Substitutions in an antibody Fv against a helix-turn-helix domain

The target was a helix-turn-helix domain protein from Posidoniimonas corsicana, possibly one domain of a longer chain.

Target sequence: MQQTTRVLDSCRLPVIHIDTLAEHLRVERRWIINHWLKYDGPAGPCPHWRDGQNTFFHVGDLDEWTHRRCLPENR

Starting Fv: VH: EVQLVESGGGLVKPGGSLKLSCAASGFTFSSYYMSWVRQTPEKRLEWVATINDDGSSKYYPDSVKGRFTISRDNAKNSLYLQMSSLRSEDTAMYYCARFNLSLDPTEDSNYWGQGTSVTVSS VL: EIVLTQSPALMAASPGEKVTITCSVSLSSGLSLFFWYQQKSETSPKPWIYGTSNLASGVPVRFSGSGSGTSYSLTISSMEAEDAATYYCQQQLGALNTFGGGTKLEIK

Predicted structure:
């Protein structure tokens, strides 16, 4: 029996690699780069950092950024 | 302004094949992921397939994987769904859709066509 | 596998009555976007609410959406006859699209 009421990644894995994120979203890495990292809308680009050629996201920042993009003032 | 017009639906026997088409206009078709969604006679909505912008990646739920193929022709602004090994449970209204895919949540940007009807019956 | 469960499946409301329709999501992500559609007979679903709480163009202000995590709702503050329709919730997680079973709302 899964704890299906909450996404368990918000409780256990505060950081996600861009390739893992792309796999979860069923999109390519270039989609994330071109639409999230290079996002030029009012909410600003998706928060991330790089370590060498690896790109990482804090899961809490992704959640907050997604919420911020949906706010009326950021239309 | 955004328009999605489906065609190619009809009556087909179980085990048969059918190819649906969707003509897109009013946007830069080659820049968007496109999807097919179906609505069963019981009025349930089911996602059927998604294709990325250049057609290099395709995604399906298990219920149609291996039987349905989504494709696109960006020069013709057209989306396709090749259906094979059809079953009675594939009977539905099939909609062409352009979903946001979290691309730009500042737009009210989920668009649906009018649908084309597919009936799989003996 | 993500499952969206709408409740109730069917309801009726009198003019002026407050209506609340709910959608429970079996698995949610902070990356998920949440939508509502209105569908009337023999037409395609119409975008109604996007991003959980934003009204689509032309949607009357008596409609509102709310929710987070695994629980979302659509509310009509004062039912009108034209609001009789079927309402669907949808979760988008990248290329993943999952729909609720629908709520048929009738006018009394």

Numbering is sequential along each chain; antibody residues are marked VH or VL, and unmarked residues are the target's. The site included the R26 to E28 loop, the helical residues L25, R30, W31 and L62, and the stretch from T66 to R75. Initially, VH CDR-H1 and CDR-H2 gathered around E28, R30 and W31, CDR-H3 reached toward R69 and R75, and VL covered L25, R26 and L62. Binding was never measured: every structure and outcome here came from a predictive model. Each mutant was compared with the baseline, the best design up to that point.

Mutant 1. The substitutions were L to E at VH position 103, which grazed R69, and L to F at VL position 31, which lay against L25, W36 and L62. The mutant underperformed in silico. The model could not place it reliably. A ring may have crowded that hydrophobic patch, or the new charge may have suited CDR-H3 poorly.

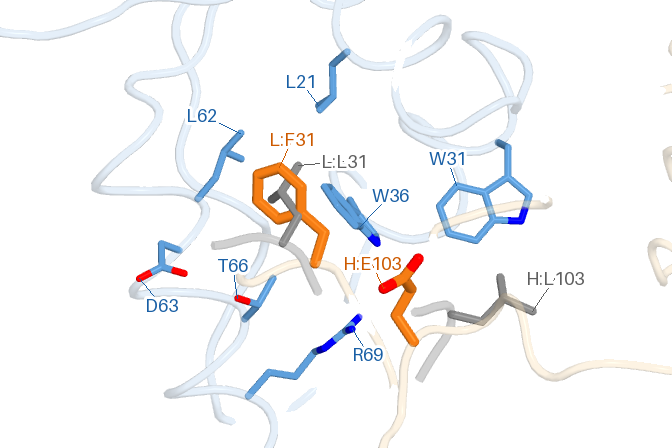
VL L31F and VH L103E near target W36, L62 and R69, with old side chains gray, new ones orange and target residues blue. Throughout, dashed lines are the polar contacts of just the one model drawn; the discussion ignores those that don't recur across predictions.

Mutant 2. D to V at VH position 53 replaced a salt-bridge partner of R30, while S to T at VL position 29 altered a marginal contact with V7. Predicted binding was weaker, and the pose was uncertain. Valine cannot pair with arginine, which made it the likelier cause, although the substitutions were not separated.

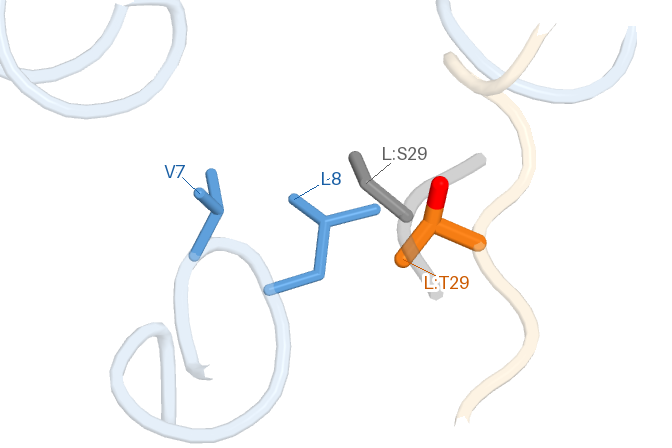
VL S29T beside target V7 and L8.

Mutant 3. The same partner of R30 was changed alone, D to Q at VH position 53. By the model, this mutant was less likely to bind, and no dependable complex emerged. Glutamine is polar but neutral and longer, so R30 probably needed the charge of aspartate, its short reach, or both.

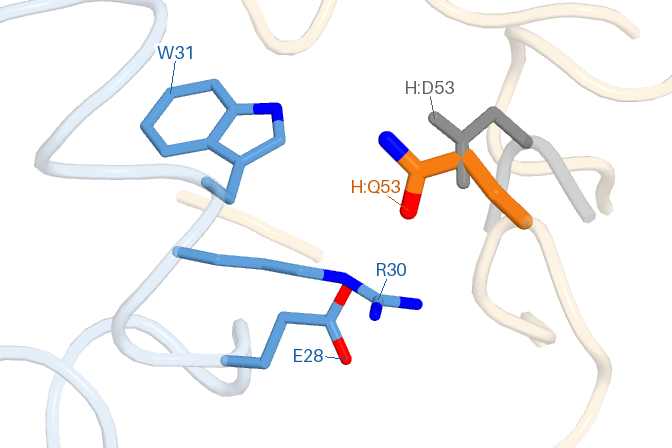
VH D53Q with target E28, R30 and W31.

Mutant 4. S to V at VH position 102 accompanied A to S at VL position 95. The old VH residue hydrogen-bonded to R69 through its backbone; the old VL residue bonded backbone to backbone with L25 and touched R26. The modelled interface improved, and this became the baseline. Those contacts survived, and VL S95 added hydrogen bonds to the L25 and R26 backbone. VH D104 gained a bond to Y39, while R75 exchanged its contacts with VH T106 and VL Y50 for the backbone of VH P105. A small hydroxyl plausibly suited the exposed target backbone, but either substitution could have driven the gain.

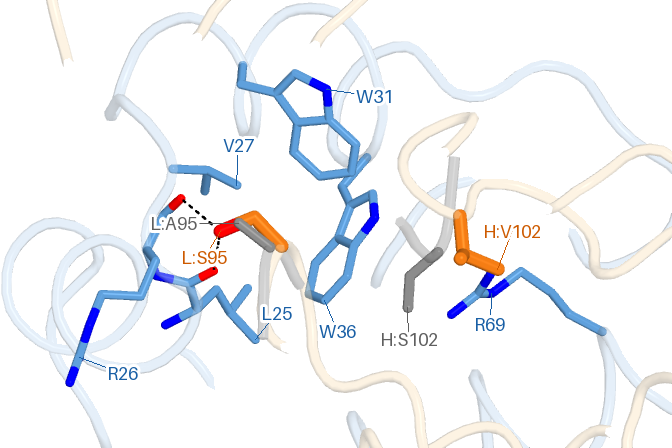
VL A95S and VH S102V with target L25, R26, W31 and R69.

Mutant 5. Next came S to P at VH position 57, a hydrogen-bond partner of E28, and L to V at VL position 33, which brushed T66 and C70. Predicted binding was much weaker, with no trustworthy pose. Proline lacks the hydroxyl and restricts the backbone, so it may have disrupted CDR-H2 around E28; the shorter VL side chain could also have contributed.

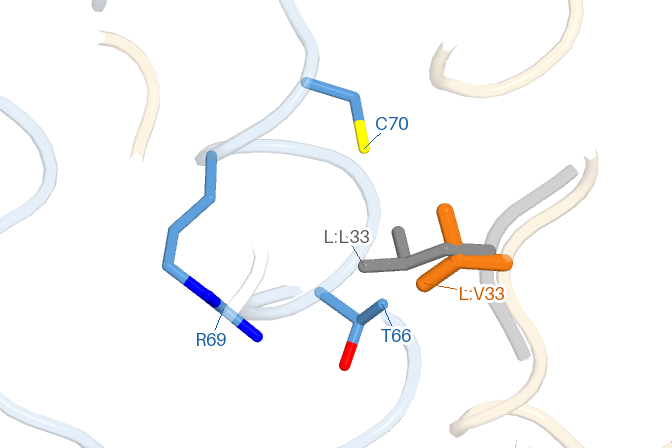
VL L33V near target T66, R69 and C70.

Mutant 6. The sole substitution was Y to S at VH position 33, where tyrosine rested against V27 and W31 and hydrogen-bonded to E28. This underperformed by a wide margin in silico, and the model found no convincing arrangement. Serine retained a hydroxyl, but presumably could neither reach E28 nor replace the ring's hydrophobic surface.

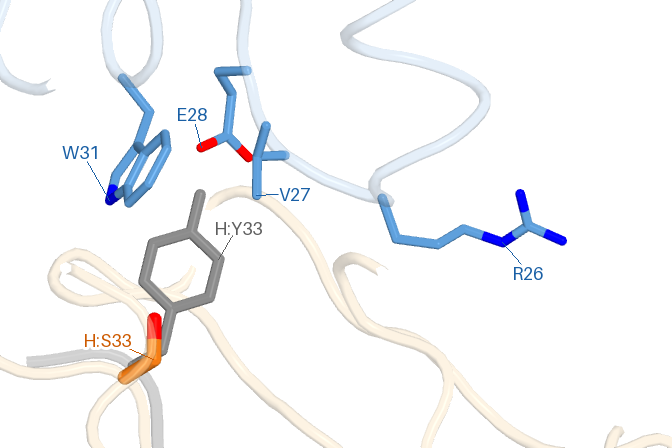
VH Y33S laid onto the earlier pose, with target V27, E28 and W31.

Mutant 7. L to N at VH position 103 was paired with S to W at VL position 95. The leucine touched H35 and Y39 and bonded to R69 through its backbone; the serine engaged L25 and R26. The modelled interface deteriorated. In a shifted pose, VH N103 kept the backbone bond but lost the aromatic contacts, VL W95 held R26 but released L25, and VH N52 lost its bond to E28. Excess bulk in VL and lost hydrophobic surface in VH were both plausible causes.

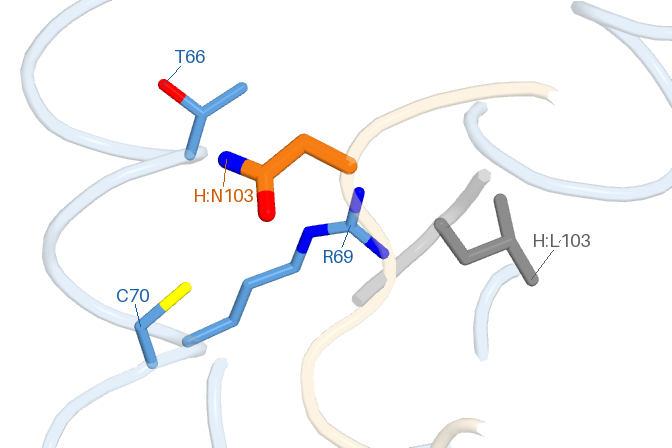
VH L103N with target T66, R69 and C70, the old binder laid onto the new pose.

Mutant 8. This combined Y to E at VH position 33, the contact for V27, E28 and W31, with S to R at VL position 29, at the edge of V7. The model judged it far less likely to bind and could not settle its position. Losing the ring, as in mutant 6, was probably enough, and glutamate may also have repelled E28.

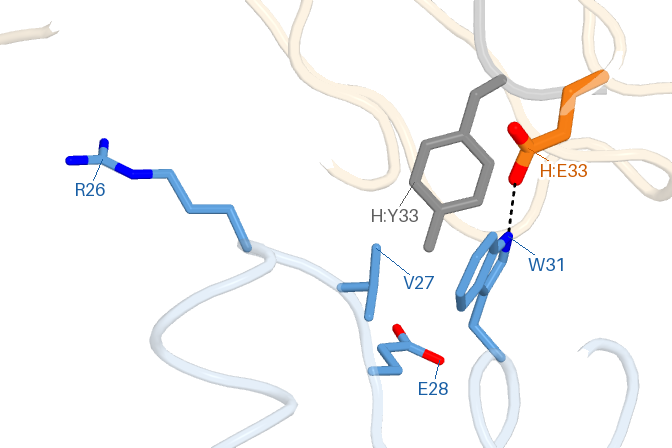
VH Y33E with target V27, E28 and W31.

Mutant 9. N to E at VH position 52 changed a residue that touched and hydrogen-bonded to E28. G to K at VL position 30 changed one whose backbone bonded to T66. In silico, the pair underperformed severely, leaving no reliable pose. An acid facing E28 was likely unfavorable, though lysine might also have strained a loop that relied on glycine's flexibility.

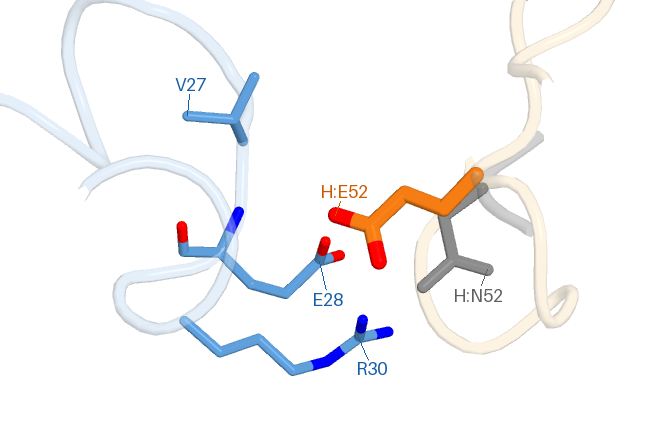
VH N52E laid onto the earlier pose, with target V27, E28 and R30.

Mutant 10. P to R at VH position 105 replaced a proline that sat against R69 and C70 and bonded to R75 through its backbone. Predicted binding was stronger, and the substitution was carried forward. VH R105 contacted P42 instead. The backbones of VH L103 and D104 now bonded to R75, and VH V102 met Y39, while VH L103 gave up its H35 contact and R69 bond and VH D104 its bond to Y39. The long arginine apparently favored a different seating of CDR-H3, without making a salt bridge to the target itself.

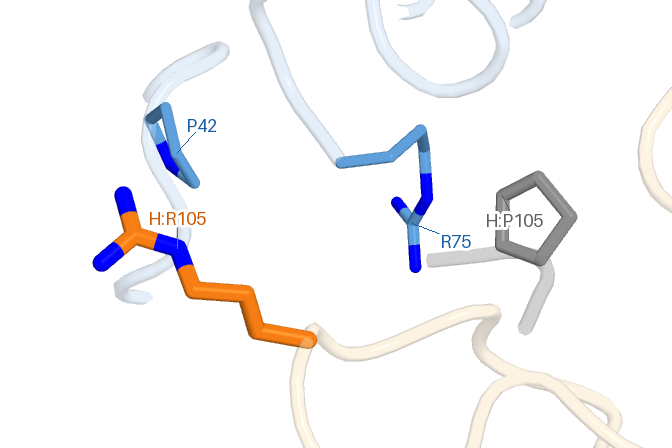
VH P105R with target P42 and R75, the old binder laid onto the new pose.

Mutant 11. Y to K at VH position 33, still engaging V27, E28 and W31, was tested with G to K at VL position 30, whose backbone bonded to T66. The modelled interface deteriorated sharply, and the placement was unreliable. A positive charge near E28 seemingly could not stand in for the ring, although the VL lysine confounded that reading.

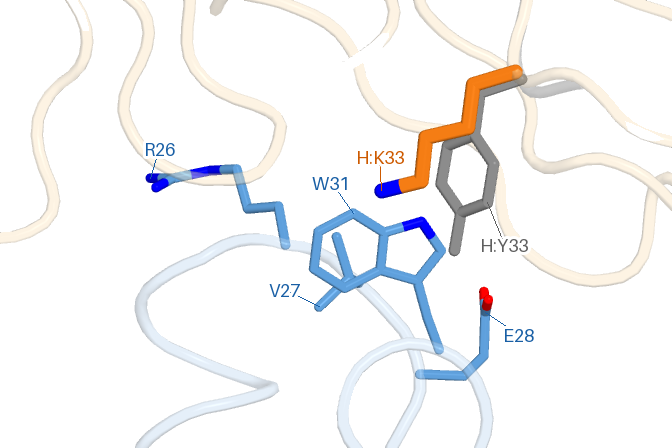
VH Y33K laid onto the earlier pose, with target V27, E28 and W31.

Mutant 12. Both substitutions were in VH: D to E at position 53, the partner of R30, and R to L at position 105, which touched P42. The mutant was less likely to bind, by the model. VH E53 made no salt bridge and merely skimmed W31 and H35, VH L105 lay against C70, and E28 lost its bonds to VH Y33 and N52. Charge alone appeared insufficient to hold R30, but the loss of the P42 contact may also have mattered.

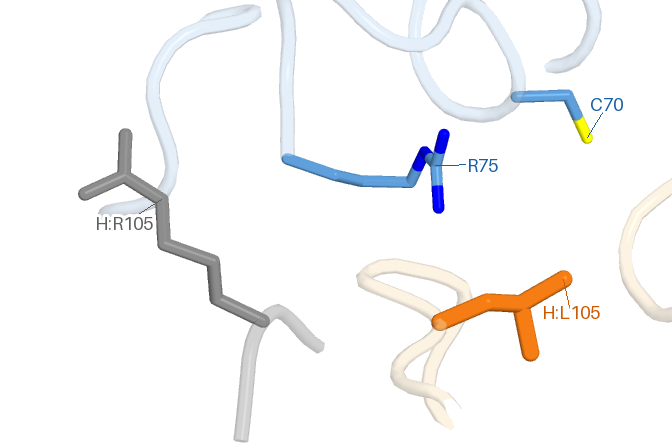
VH R105L with target C70 and R75, the old binder laid onto the new pose.

Mutant 13. L to F at VH position 101, against W31, came with L to P at VL position 96, against R26. Predicted binding was far weaker. The pose moved, both new residues made only glancing contact, and VH Y33 and Y59 lost their bonds to E28. New contacts, including VH W47 with R26, did not compensate. The larger ring or the rigid proline may have pushed the Fv out of register.

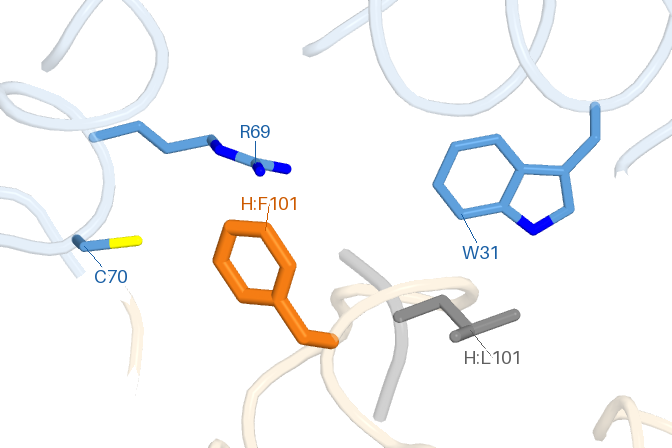
VH L101F with target W31, R69 and C70.

Mutant 14. The substitutions were N to T at VH position 110, which had no consistent target contact, and S to G at VL position 32, which grazed T66. This outperformed the baseline in silico and replaced it. Neither residue gained contacts. VL N54 came to rest against R75, while VL G30 lost its bond to T66 and VL L31 its contact with L25. These changes did not clearly explain the improvement.

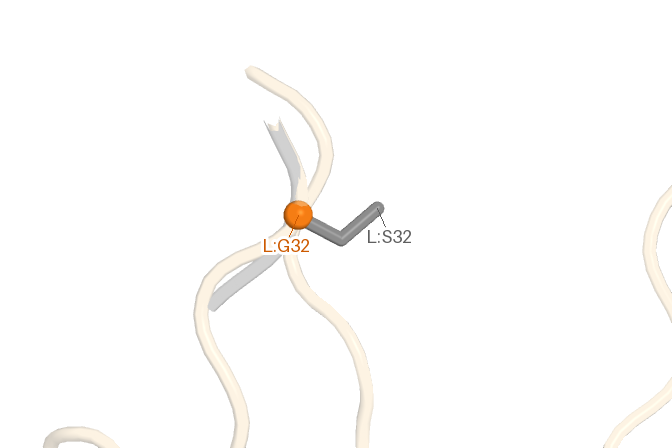
VL S32G, with no target residue near enough to be drawn.

Mutant 15. Within VH, S to N at position 57, bonded to E28, was combined with R to L at position 105, against P42. The model rated binding much less likely. VH N57 kept the E28 bond, but VH L105 again moved to C70, VH V102 left Y39, and VH L103 lost its backbone bonds to Y39 and R75. This suggested that arginine supported the CDR-H3 arrangement, without clearing the asparagine.

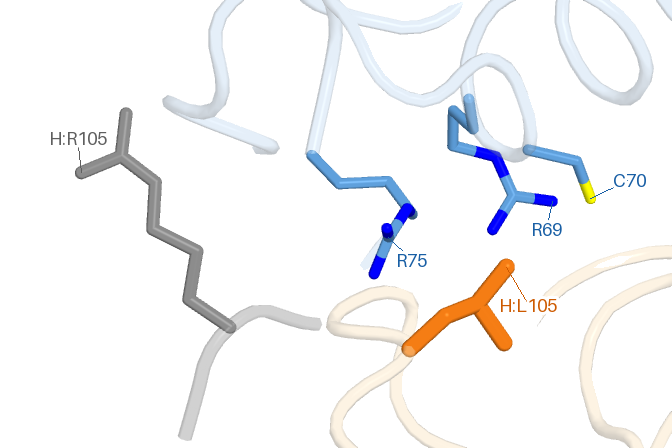
VH R105L with target R69, C70 and R75, the old binder laid onto the new pose.

Mutant 16. S to N at VH position 57, the E28 partner, was joined by V to L at VH position 102, which touched W31, H35 and Y39 and bonded to R69 through its backbone. The modelled interface deteriorated. VH N57 again held E28, whereas VH L102 kept W31 and H35 but lost Y39 and R69, and VH R105 left P42. Leucine perhaps fitted this aromatic cluster less well than the compact valine, though neither substitution was isolated.

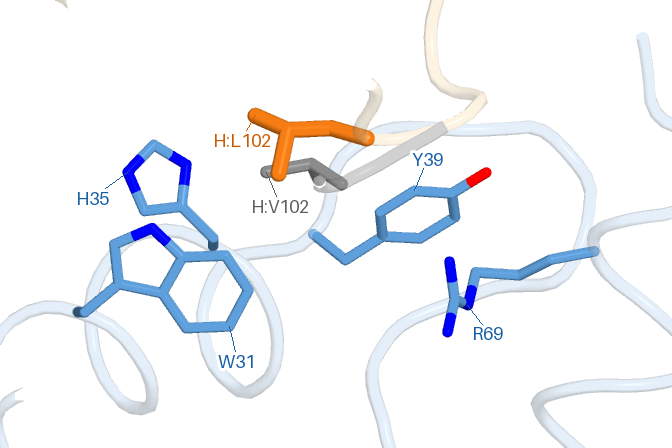
VH V102L with target W31, H35, Y39 and R69.

Mutant 17. V to L at VH position 102, among W31, H35 and Y39, was paired with L to I at VH position 103, which touched C70 and made backbone bonds to Y39 and R75. Weaker binding was predicted. VH L102 retained the R69 bond but again missed Y39, and VH I103 had only faint contacts. Both substitutions preserved hydrophobicity, so shape and branching were the likely issue.

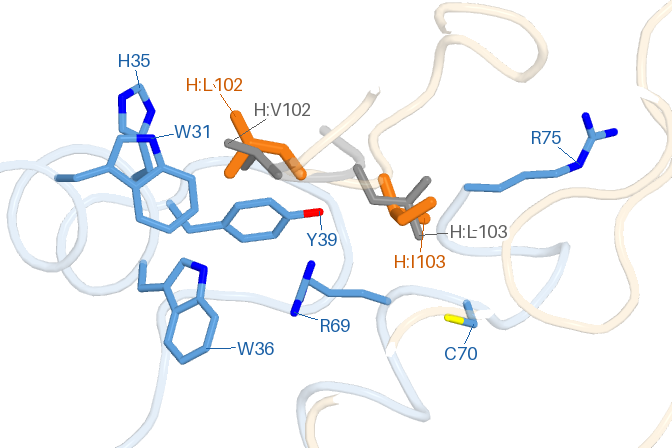
VH V102L and L103I with target W31, H35, Y39, C70 and R75.

Mutant 18. In VL, Y to F at framework position 50 and S to N at position 53 changed residues that lightly touched R75, and C70 and P72, respectively. The mutant underperformed in silico. VL F50 made firmer contact with R75 and VL N53 stayed peripheral, so the contacts offered no clear reason.

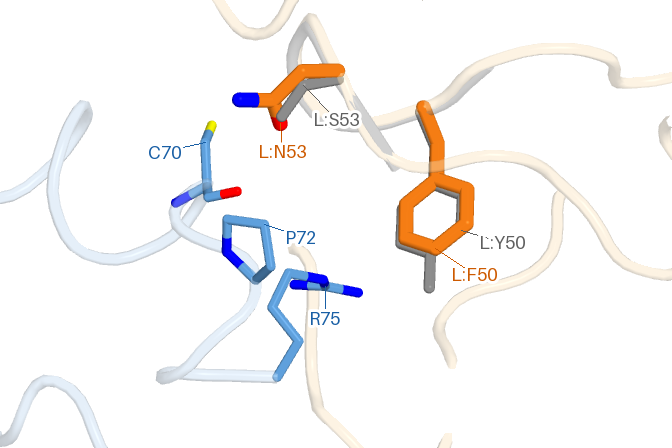
VL S53N and Y50F with target C70, P72 and R75.

The best design overall was mutant 14, which far outperformed the start in silico and had a confidently modelled interface. It carried S to V at position 102, P to R at position 105 and N to T at position 110 in VH, and S to G at position 32 and A to S at position 95 in VL.

Final Fv: VH: EVQLVESGGGLVKPGGSLKLSCAASGFTFSSYYMSWVRQTPEKRLEWVATINDDGSSKYYPDSVKGRFTISRDNAKNSLYLQMSSLRSEDTAMYYCARFNLVLDRTEDSTYWGQGTSVTVSS VL: EIVLTQSPALMAASPGEKVTITCSVSLSSGLGLFFWYQQKSETSPKPWIYGTSNLASGVPVRFSGSGSGTSYSLTISSMEAEDAATYYCQQQLGSLNTFGGGTKLEIK

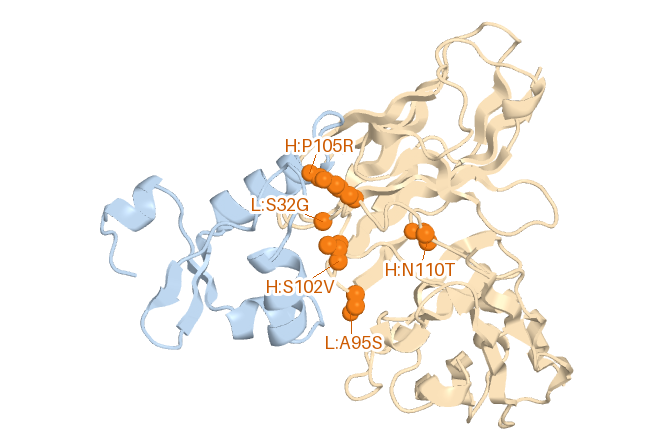
The final complex, with the target pale blue, the binder pale orange and side chains that differ from the start as orange spheres.

For this target, the predictions favored neutral hydrogen-bond donors around E28, supplied by VH Y33, N52, S57 and Y59, with the VH Y33 ring also covering V27 and W31. R30 was best met by short acids, VH D53 and D54. The W31, H35 and Y39 surface suited modest aliphatic residues, VH L101 and V102. Beyond them, the favored CDR-H3 had VH L103 against C70, VH R105 reaching P42, and backbone bonds and a VH D108 salt bridge holding R75. In VL, the model favored a small hydroxyl at position 95 for the L25 and R26 backbone, with leucines 31, 93 and 96 against L62, L25 and R26, respectively.

The clearest things to avoid, by the predictions, were removing the VH Y33 ring and replacing VH D53. Charges beside E28, prolines at VH 57 or VL 96, larger rings at VH 101 or VL 31 and 95, and leucine at VH 102 or 105 also looked unfavorable, but each was tested only alongside another substitution.